A nanobody against a Micrococcales cupin protein

The site on this target, an (S)-ureidoglycine aminohydrolase cupin domain-containing protein from Micrococcales, is crowded with carboxylates, interspersed with a few aromatic and basic side chains. Burying a carboxylate costs it its water, so a binder has to cover the greasy patches while compensating the charges around them.

Target sequence: MSAGGESAADEAAAVTGAGGVTGMQPGSVVHARGASLSHEPVEGWQKVSGEPTTAAHELGAFAGTEFGLWEMSAGSMLDVEADEVFLVIGGTATVEFLEPELPSIDLEPGSIVRLGEGMRTRWTVTGAPLRKLYVVEGGE

Starting nanobody: QVQLQESGGGLVQAGGSLRLSCAASGSTGSIKWMTWYRQAPGKQREWVATMVIIGRTYYASSVEGRFTLSRDNAKNTVYLQMNSLKPEDTAVYYCNLREKYTQYWGQGTQVTVSS

Backbone model:
């Protein structure tokens, strides 16, 4: 078993499909807290402080939605939001709403949040990493 | 499901101008921002400019004042107007479209600035 800060067993939880089908199938399970995610640095316009990175991993689609995992490392970044609901699985952060201007919110595991399309936000992760399950309107 | 086509690259003298286009097709209604990157031979890819769909633009310090983003929503196209070009701007320029959780890349267009 390898141990580079995350286990190979967590990566093995990834969903597999048969010929042309991707994403989670009925009856499958992903253990979200332990799943390994591949991070990339935030884009230049996004960086506010620190060296935050993010990861996104689509898990599947259902009833006209897409769902998956997202994660952000320590730091602060700007973002533009999708129309979505998310559930925080781990970590702590603050989200400031810049446009439209709304009171900021503090996130902890178990937080359920509703975001509107095009909201401008600033995320600050203090209890890294912040991991969430997101649900958005599906693409095609 | 989103595809990008860059165009407008070419050879230009220092001090000249070029206009790059990034045309998007497919399901583009959820795109949040478009970014131009560039990569010169032997160098890491670097950020050039981003247009956030709500209208804000951001530029790397090396291009600010010389490059300008604009868009034509009816054509799903973002333009990068590059003025006062320098040999240092020589690179392959890539368009990147970002939804919240996914991104799409074009194939790149070559810009060569001769001194």
């Amino acid at each position: 078993m390898s141990a580079g800060g995350e286990s190979a067993a967590d990566e093995a939880a990834a969903v597999t499909g048969a010929g042309g089908v991707t994403g989670m199938q009925p009856g499958s399970v992903v253990h979200a807290r332990g799943a390994s995610l591949s991070h990339e640095p935030v884009e230049g316009w996004q960086k506010v402080s620190g060296e935050p990175t993010t990861a996104a991993h689509e898990l599947g689609a259902f009833a006209g939605t897409e769902f998956g995992l997202w994660e952000m490392s320590a730091g602060s970044m700007l973002d533009v939001e999708a129309d979505e609901v998310f559930l925080v699985i781990g970590g702590t952060a603050t989200v400031e709403f810049l446009e439209p201007e709304l009171p900021s919110i503090d996130l902890e595991p178990g937080s359920i949040v509703r975001l509107g399309e095009g909201m401008r936000t600033r995320w600050t992760v203090t209890g890294a990493p912040l991991r969430k399950l997101y649900v958005v309107e599906g693409g095609e | 499901q989103v595809q990008l086509q860059e165009s407008g690259g070419g050879l230009v003298q220092a001090g000249g101008s070029l206009r790059l286009s990034c045309a998007a097709s497919g399901s583009t209604g959820s795109i949040k921002w478009m970014t131009w990157y560039r990569q010169a031979p032997g160098k890491q890819r670097e950020w050039v400019a981003t247009m956030v769909i709500i209208g804000r633009t951001y530029y790397a310090s090396s291009v600010e004042g010389r490059f300008t983003l604009s868009r034509d929503n009816a054509k799903n196209t973002v333009y990068l107007q590059m003025n006062s070009l320098k040999p240092e701007d020589t690179a392959v320029y890539y368009c990147n479209l970002r939804e919240k959780y996914t991104q799409y890349w074009g194939q790149g267009t070559q810009v060569t600035v001769s001194s």

Numbering runs sequentially along each chain, without an antibody scheme. Every structure and effect on binding here was computed, not measured. Each variant was made from the best design so far, the incumbent, and compared with it.

1. Lys100Asn changed a CDR3 lysine that formed salt bridges with the target's Asp79 and Glu81 but also lay near its Lys132. The substitution left predicted affinity about the same. The pose shifted, and the asparagine packed against target Ala82 and Val136 and hydrogen-bonded to the Glu137 backbone. These gains, with relief from the like charge, may have balanced the lost contacts. The starting design remained the incumbent.

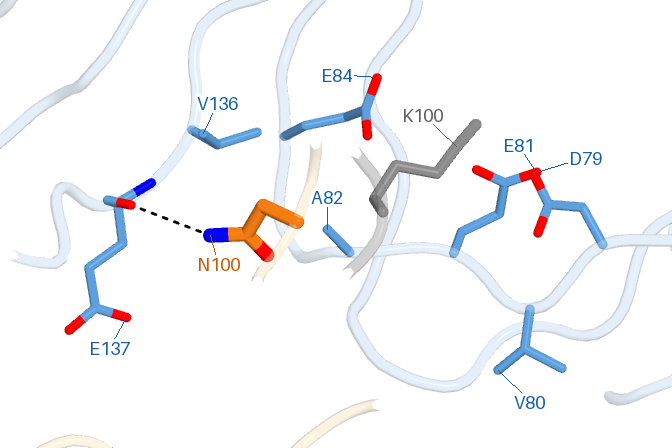
Lys100Asn, with the old side chain gray, the new one orange and target residues, including Asp79, Glu81, Val136 and Glu137, blue. These views use one predicted model apiece and draw its polar contacts as dashes; the text goes by what most predictions agree on, which may be fewer bonds.

2. Ser30Ile replaced a CDR1 serine that just grazed the target's Glu117. Following this substitution, predicted binding was reduced. The complex could not be modelled with confidence, but a branched hydrocarbon would plausibly crowd the carboxylate without offering it a hydrogen bond.

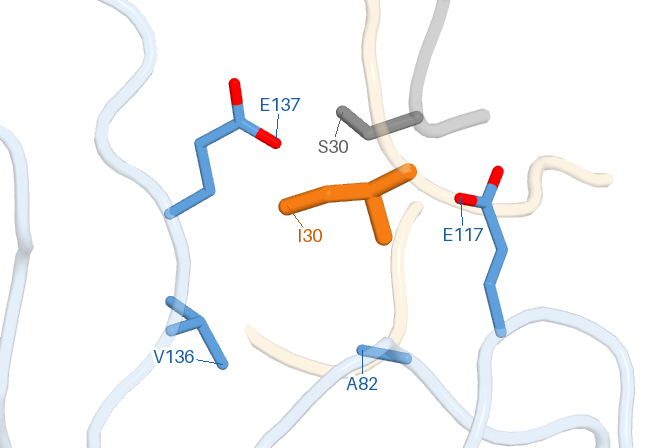
Ser30Ile with target Ala82, Glu117, Val136 and Glu137.

3. Gly29Thr + Tyr58Asn altered a CDR1 glycine at the fringe of target Glu117 and a CDR2 tyrosine resting on target Trp45. Together they undermined the predicted interaction, and no reliable pose emerged. Lost aromatic packing or a more constrained loop could each have been responsible.

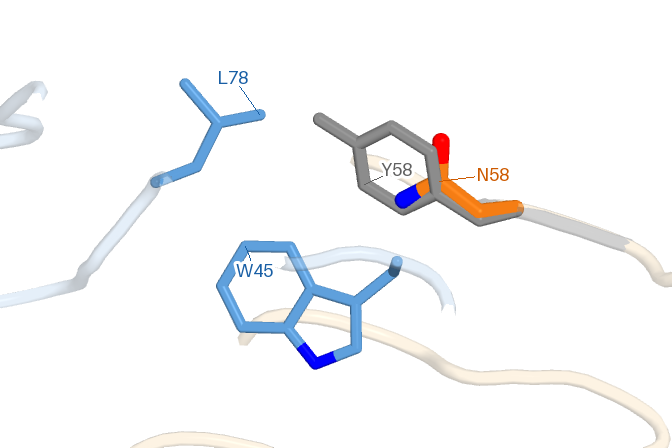
Tyr58Asn, overlaid on the earlier pose, with target Trp45 and Leu78.

4. Thr35Val removed the CDR1 hydroxyl that hydrogen-bonded to the target's Glu43. The binder's predicted hold became looser, and its placement uncertain. Valine is nearly the same shape as threonine, so the likeliest cause was a carboxylate left facing a methyl group in place of a donor.

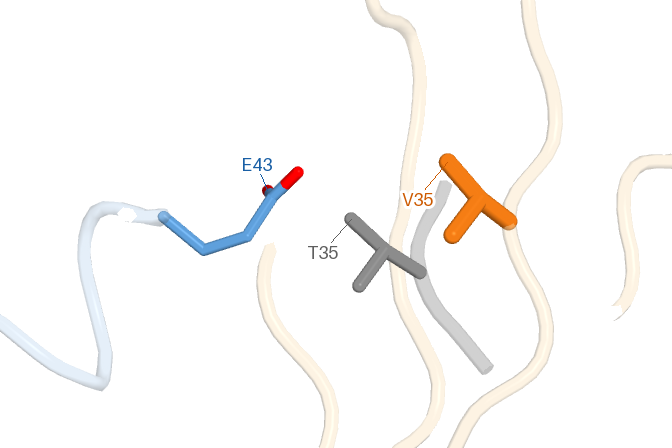
Thr35Val with target Glu43.

5. Lys32Glu reversed the charge of a CDR1 residue that lay along target Val80, Glu81 and Ala82 and paired with Glu117. This lowered predicted affinity. There was no dependable pose to inspect, but trading a salt bridge for repulsion among glutamates would account for it.

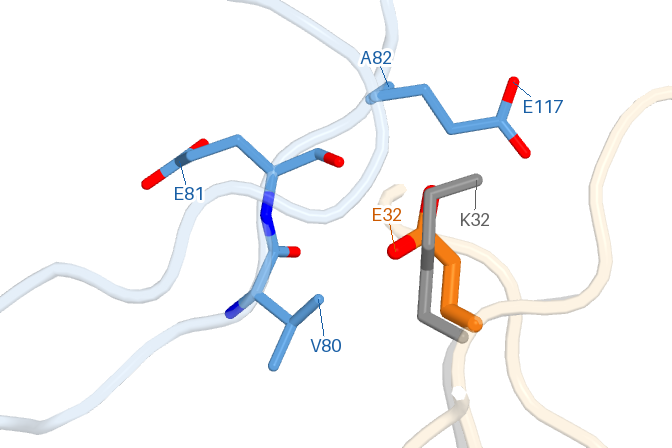
Lys32Glu with target Val80, Glu81, Ala82 and Glu117.

6. Thr50Leu + Tyr101Arg changed a CDR2 threonine against target Trp45 and a CDR3 tyrosine that nestled among target Trp70, Tyr134 and Val136, hydrogen-bonding to Glu84 and Lys132. Predicted binding was greatly reduced, with no convincing pose. I suspect the loss of the tyrosine, whose ring and hydroxyl suited that mixed pocket, but the leucine may have contributed.

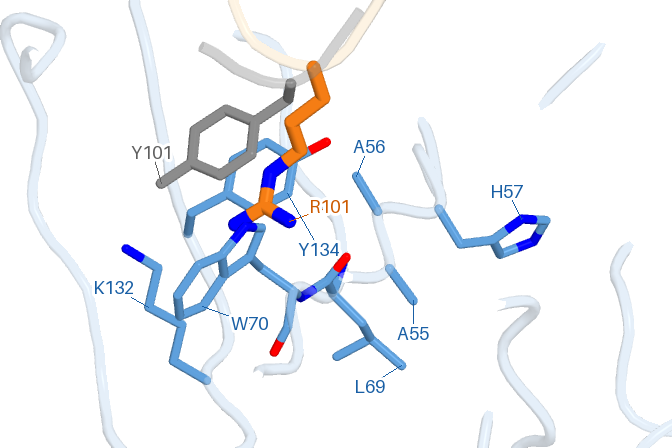
Tyr101Arg, overlaid on the earlier pose, with target residues including Trp70, Lys132 and Tyr134.

7. Thr35Val + Ile54Asn combined removal of the hydroxyl facing target Glu43 with replacement of a CDR2 isoleucine that leaned on target Arg120. The modelled interaction was undermined and the pose left in doubt. Thr35Val had done as much alone, so this said little about the asparagine.

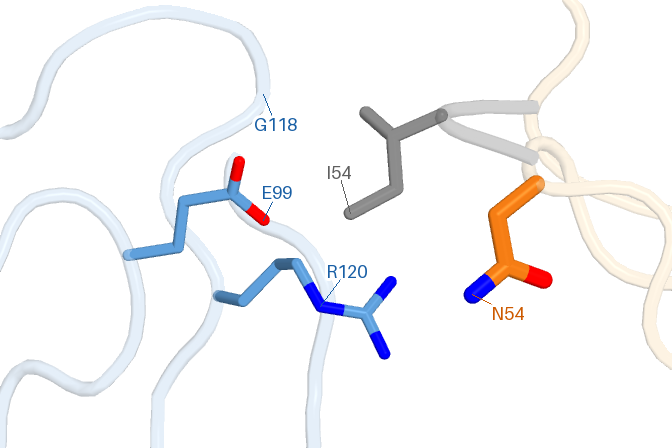
Ile54Asn with target Glu99, Gly118 and Arg120.

8. Gly29Pro put a rigid residue where the CDR1 glycine had only brushed target Glu117. The expected hold on the target was looser, and no trustworthy pose was found. So slight a contact does not explain that; the loop may need a backbone conformation that proline forbids.

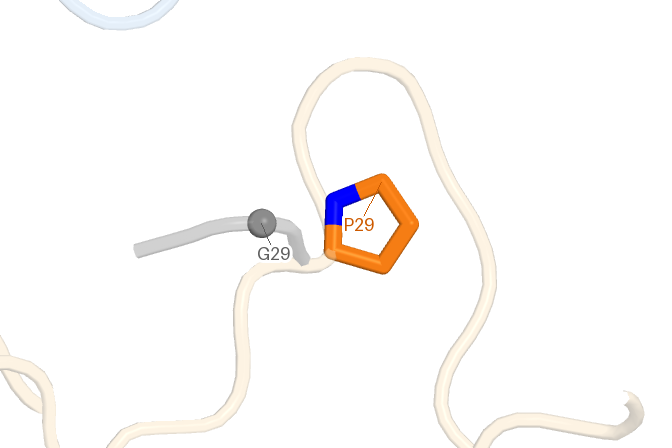
Gly29Pro, overlaid on the earlier pose, with no target residue close enough to draw.

9. Ser30His returned to the serine at the edge of target Glu117. The substitution raised predicted affinity. Histidine hydrogen-bonded to that glutamate, although the binder's Trp47 came off target Trp45 and its Arg56 stopped packing on target Arg120. The imidazole probably supplied both the reach that serine lacked and the donor that isoleucine lacked. This variant became the incumbent.

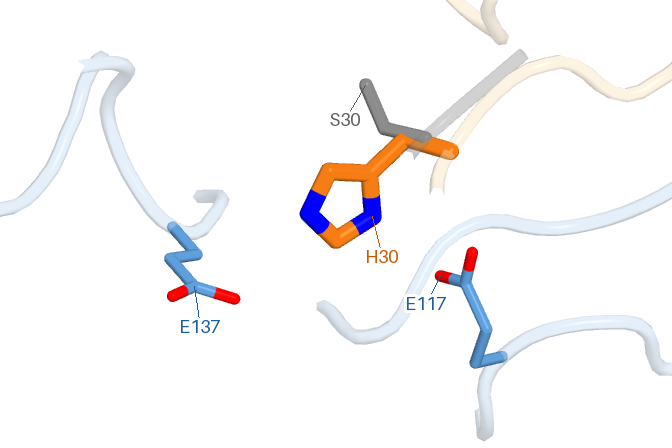
Ser30His with target Glu117 and Glu137.

10. Thr35Val + Thr50Tyr replaced the threonine bonded to target Glu43 and the one packed against target Trp45. Following these substitutions, predicted binding fell steeply, and the binder could not be placed reliably. The drop exceeded that from Thr35Val on the starting design, hinting that tyrosine was too bulky here, though it was never tried alone.

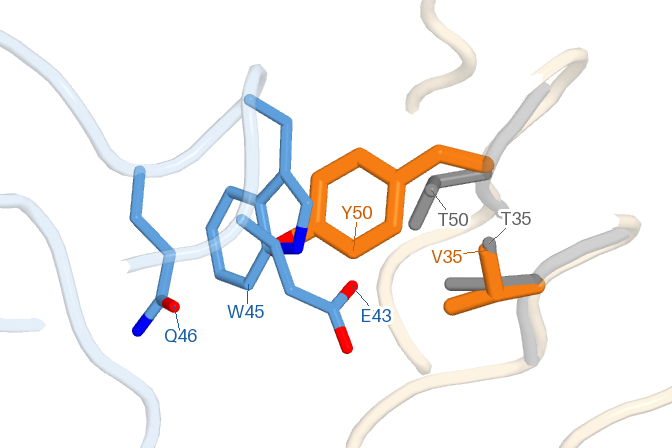
Thr50Tyr + Thr35Val, overlaid on the earlier pose, with target Glu43, Trp45 and Gln46.

11. Trp33Arg exchanged a CDR1 tryptophan that hydrogen-bonded to target Glu43 and packed on Trp45, Gln46 and Val80. The predicted interaction was reinforced. Arginine kept the Trp45 contact and formed a salt bridge with target Asp79, while the binder's Thr50 gained a hydrogen bond to Glu43 and its Trp47 returned to Trp45. A long cation seems well suited to lying against an indole flanked by acids. The variant took over as incumbent, carrying His30 with it.

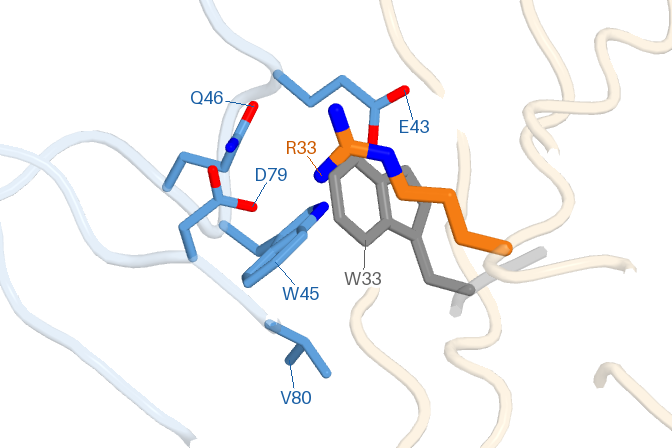
Trp33Arg with target Glu43, Trp45, Gln46, Asp79 and Val80.

12. Arg56Thr shortened a CDR2 arginine that, in this incumbent, packed against the target's Arg120 despite their like charges. The predicted hold became much looser. Threonine made no lasting contact with the target. Guanidinium groups can stack, particularly with carboxylates nearby, so the apparent repulsion may have been a useful contact.

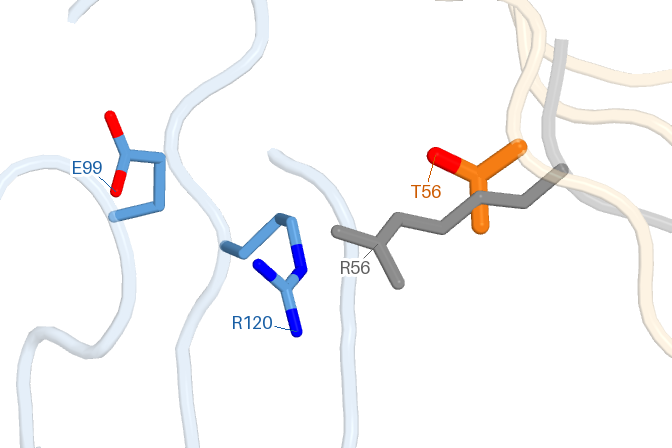
Arg56Thr with target Glu99 and Arg120.

13. Thr35Glu placed an acid where threonine both packed on and hydrogen-bonded to target Glu43. This sharply lowered predicted affinity and left no credible pose. Valine had merely withdrawn the donor; glutamate presumably also forced a larger, negative group against the target's carboxylate.

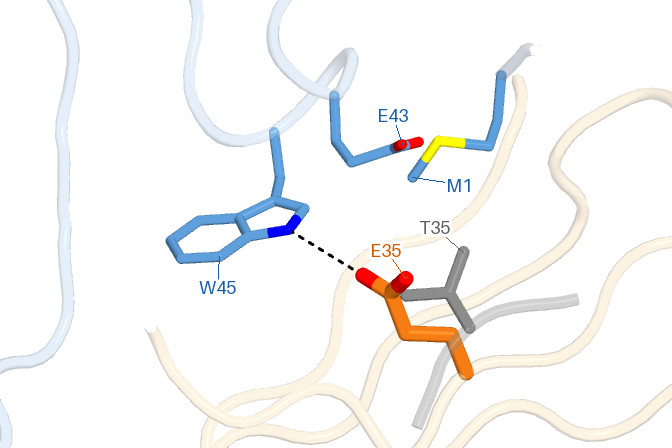
Thr35Glu with target Met1, Glu43 and Trp45.

14. Thr28Ile changed a CDR1 residue with no consistent target contact. Predicted binding was essentially unaltered. Isoleucine only skimmed target Glu140, and the binder's Val52 picked up target Val80. The position was probably too peripheral to matter much, and the incumbent kept its threonine.

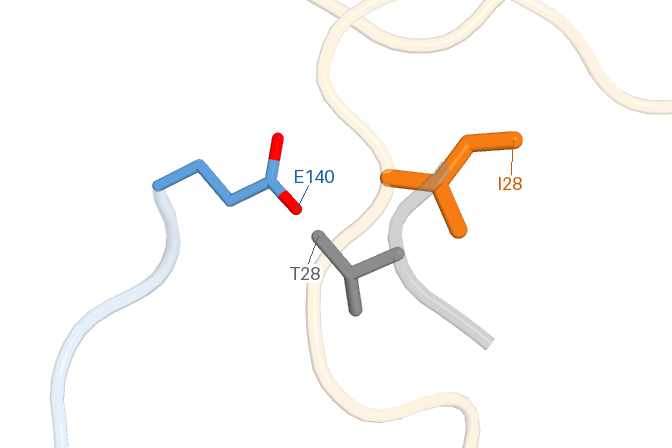
Thr28Ile with target Glu140.

15. Arg56Lys kept the positive charge of the residue lying against target Arg120 but changed its shape. The modelled interaction was undermined, though less than with threonine. Lysine likewise found no stable partner, suggesting that charge and length counted for something but could not replace the flat guanidinium. Arg56 stayed.

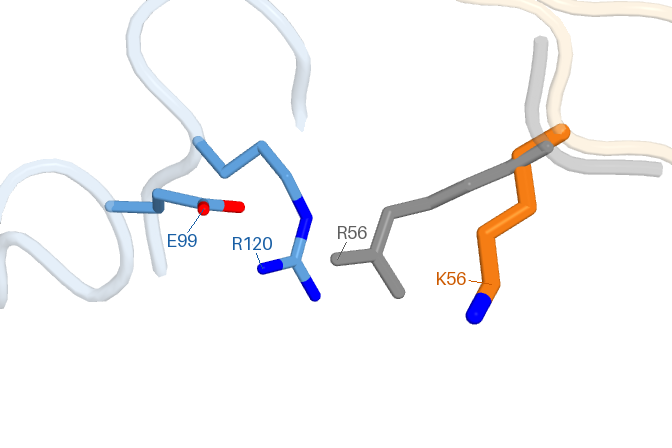
Arg56Lys with target Glu99 and Arg120.

16. Ile54Asn, now on its own, replaced an isoleucine that by this stage scarcely reached target Arg120. The predicted hold became tighter. Asparagine made only glancing contact with target Glu99 and Arg120, while the binder's Val52 packed on target Val80 and its Lys100 paired with target Glu117. An amide may suit this charged rim better than a hydrocarbon, but its own contacts hardly explain the gain. This became the incumbent.

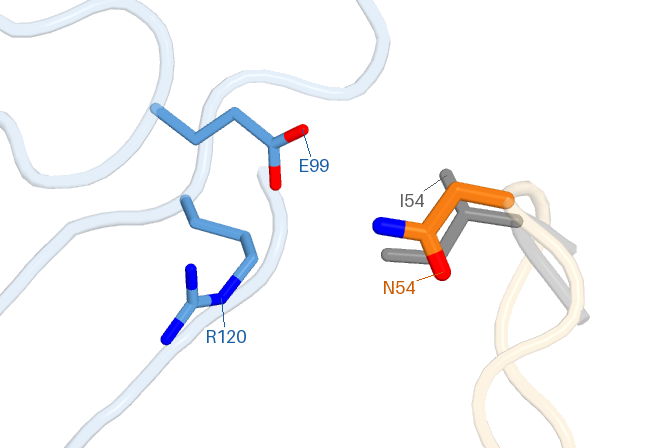
Ile54Asn with target Glu99 and Arg120.

17. Thr50Arg + Tyr58Trp enlarged two CDR2 residues packed on target Trp45, the threonine also bonding to target Glu43. The pair lowered predicted affinity severely, and no pose could be trusted. Crowding around Trp45 was a plausible cause, though it could not be assigned to either substitution.

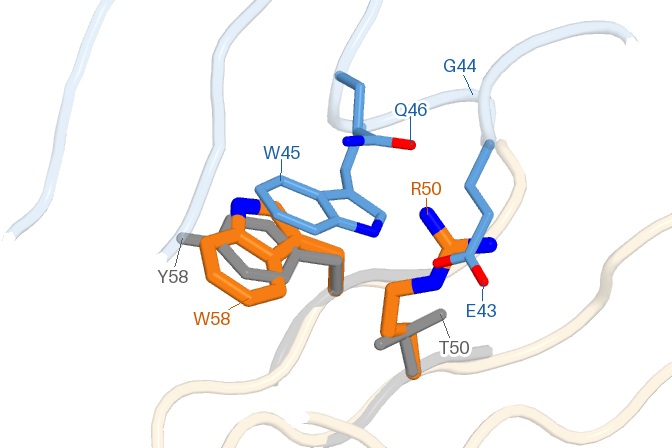
Thr50Arg + Tyr58Trp, overlaid on the earlier pose, with target Glu43, Gly44, Trp45 and Gln46.

18. Lys32Arg + Lys100Asn changed two lysines. The first hydrogen-bonded to the target's Val80 backbone and packed on Glu81; the second touched target Ala82 and Val136 and paired with Glu117. Following these substitutions, predicted binding was enhanced. Arg32 kept the backbone bond and bridged to both Asp79 and Glu81, while Asn100 packed on Val136 and bonded to the Glu137 backbone. Lys100Asn had been neutral earlier, which points toward the arginine, but the background had changed and the two may have cooperated. Both were kept.

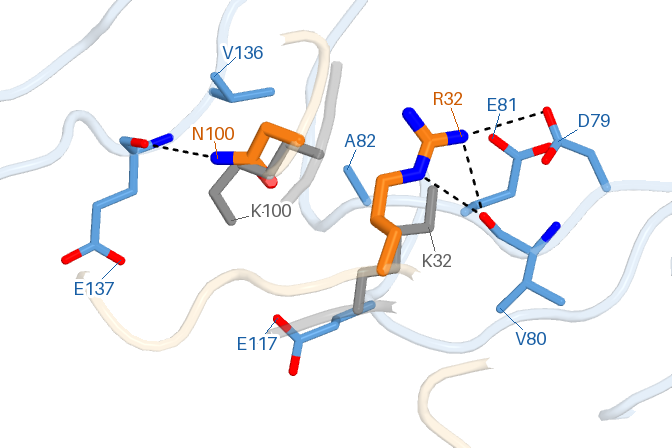
Lys32Arg + Lys100Asn with target residues including Asp79, Val80, Glu81, Val136 and Glu137.

That variant was the best overall, carrying Ser30His + Lys32Arg + Trp33Arg + Ile54Asn + Lys100Asn. It was predicted to bind far better than the starting nanobody, with a confidently modelled interface.

Final nanobody: QVQLQESGGGLVQAGGSLRLSCAASGSTGHIRRMTWYRQAPGKQREWVATMVINGRTYYASSVEGRFTLSRDNAKNTVYLQMNSLKPEDTAVYYCNLRENYTQYWGQGTQVTVSS

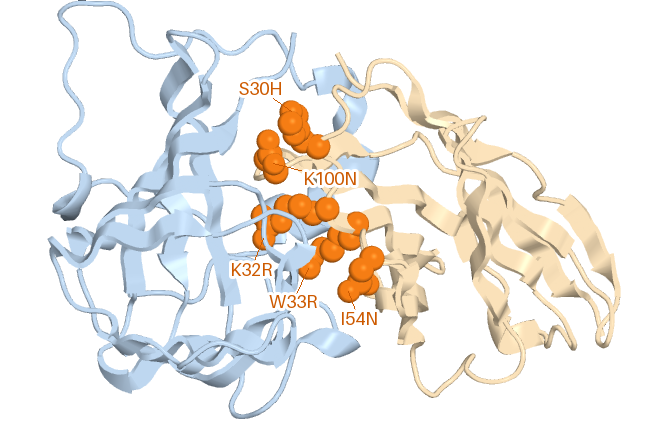
The final complex, with the target pale blue, the binder pale orange and the side chains that differ from the start as orange spheres.

Against this target, the predictions favor cations and hydrogen-bond donors aimed at the acids. Arginines at binder positions 32 and 33 together engaged target Glu43, Asp79 and Glu81, and the binder's Arg98 paired with target Glu40. Position 35 preferred a small hydroxyl facing Glu43, which the binder's Tyr37 and Thr50 also bonded. Position 56 preferred arginine, which ended up against target Arg120 and salt-bridged to Glu99. Polar residues did well at 30 and 54, although His30 finally packed on target Glu137 and Asn54 had no steady contact, so their exact roles are less certain. Asparagine at 100 could bond to the target's backbone.

The predictions also favor preserving the packing of binder Trp47, Thr50, Val52 and Tyr58 around target Trp45, and keeping Tyr101 in the pocket by target Trp70 and Tyr134, though positions 50, 58 and 101 were changed only in pairs. They argue against acids at 32 or 35, aliphatic side chains at 30 or 35, proline at 29, shorter residues at 56 and, more tentatively, added bulk at 50.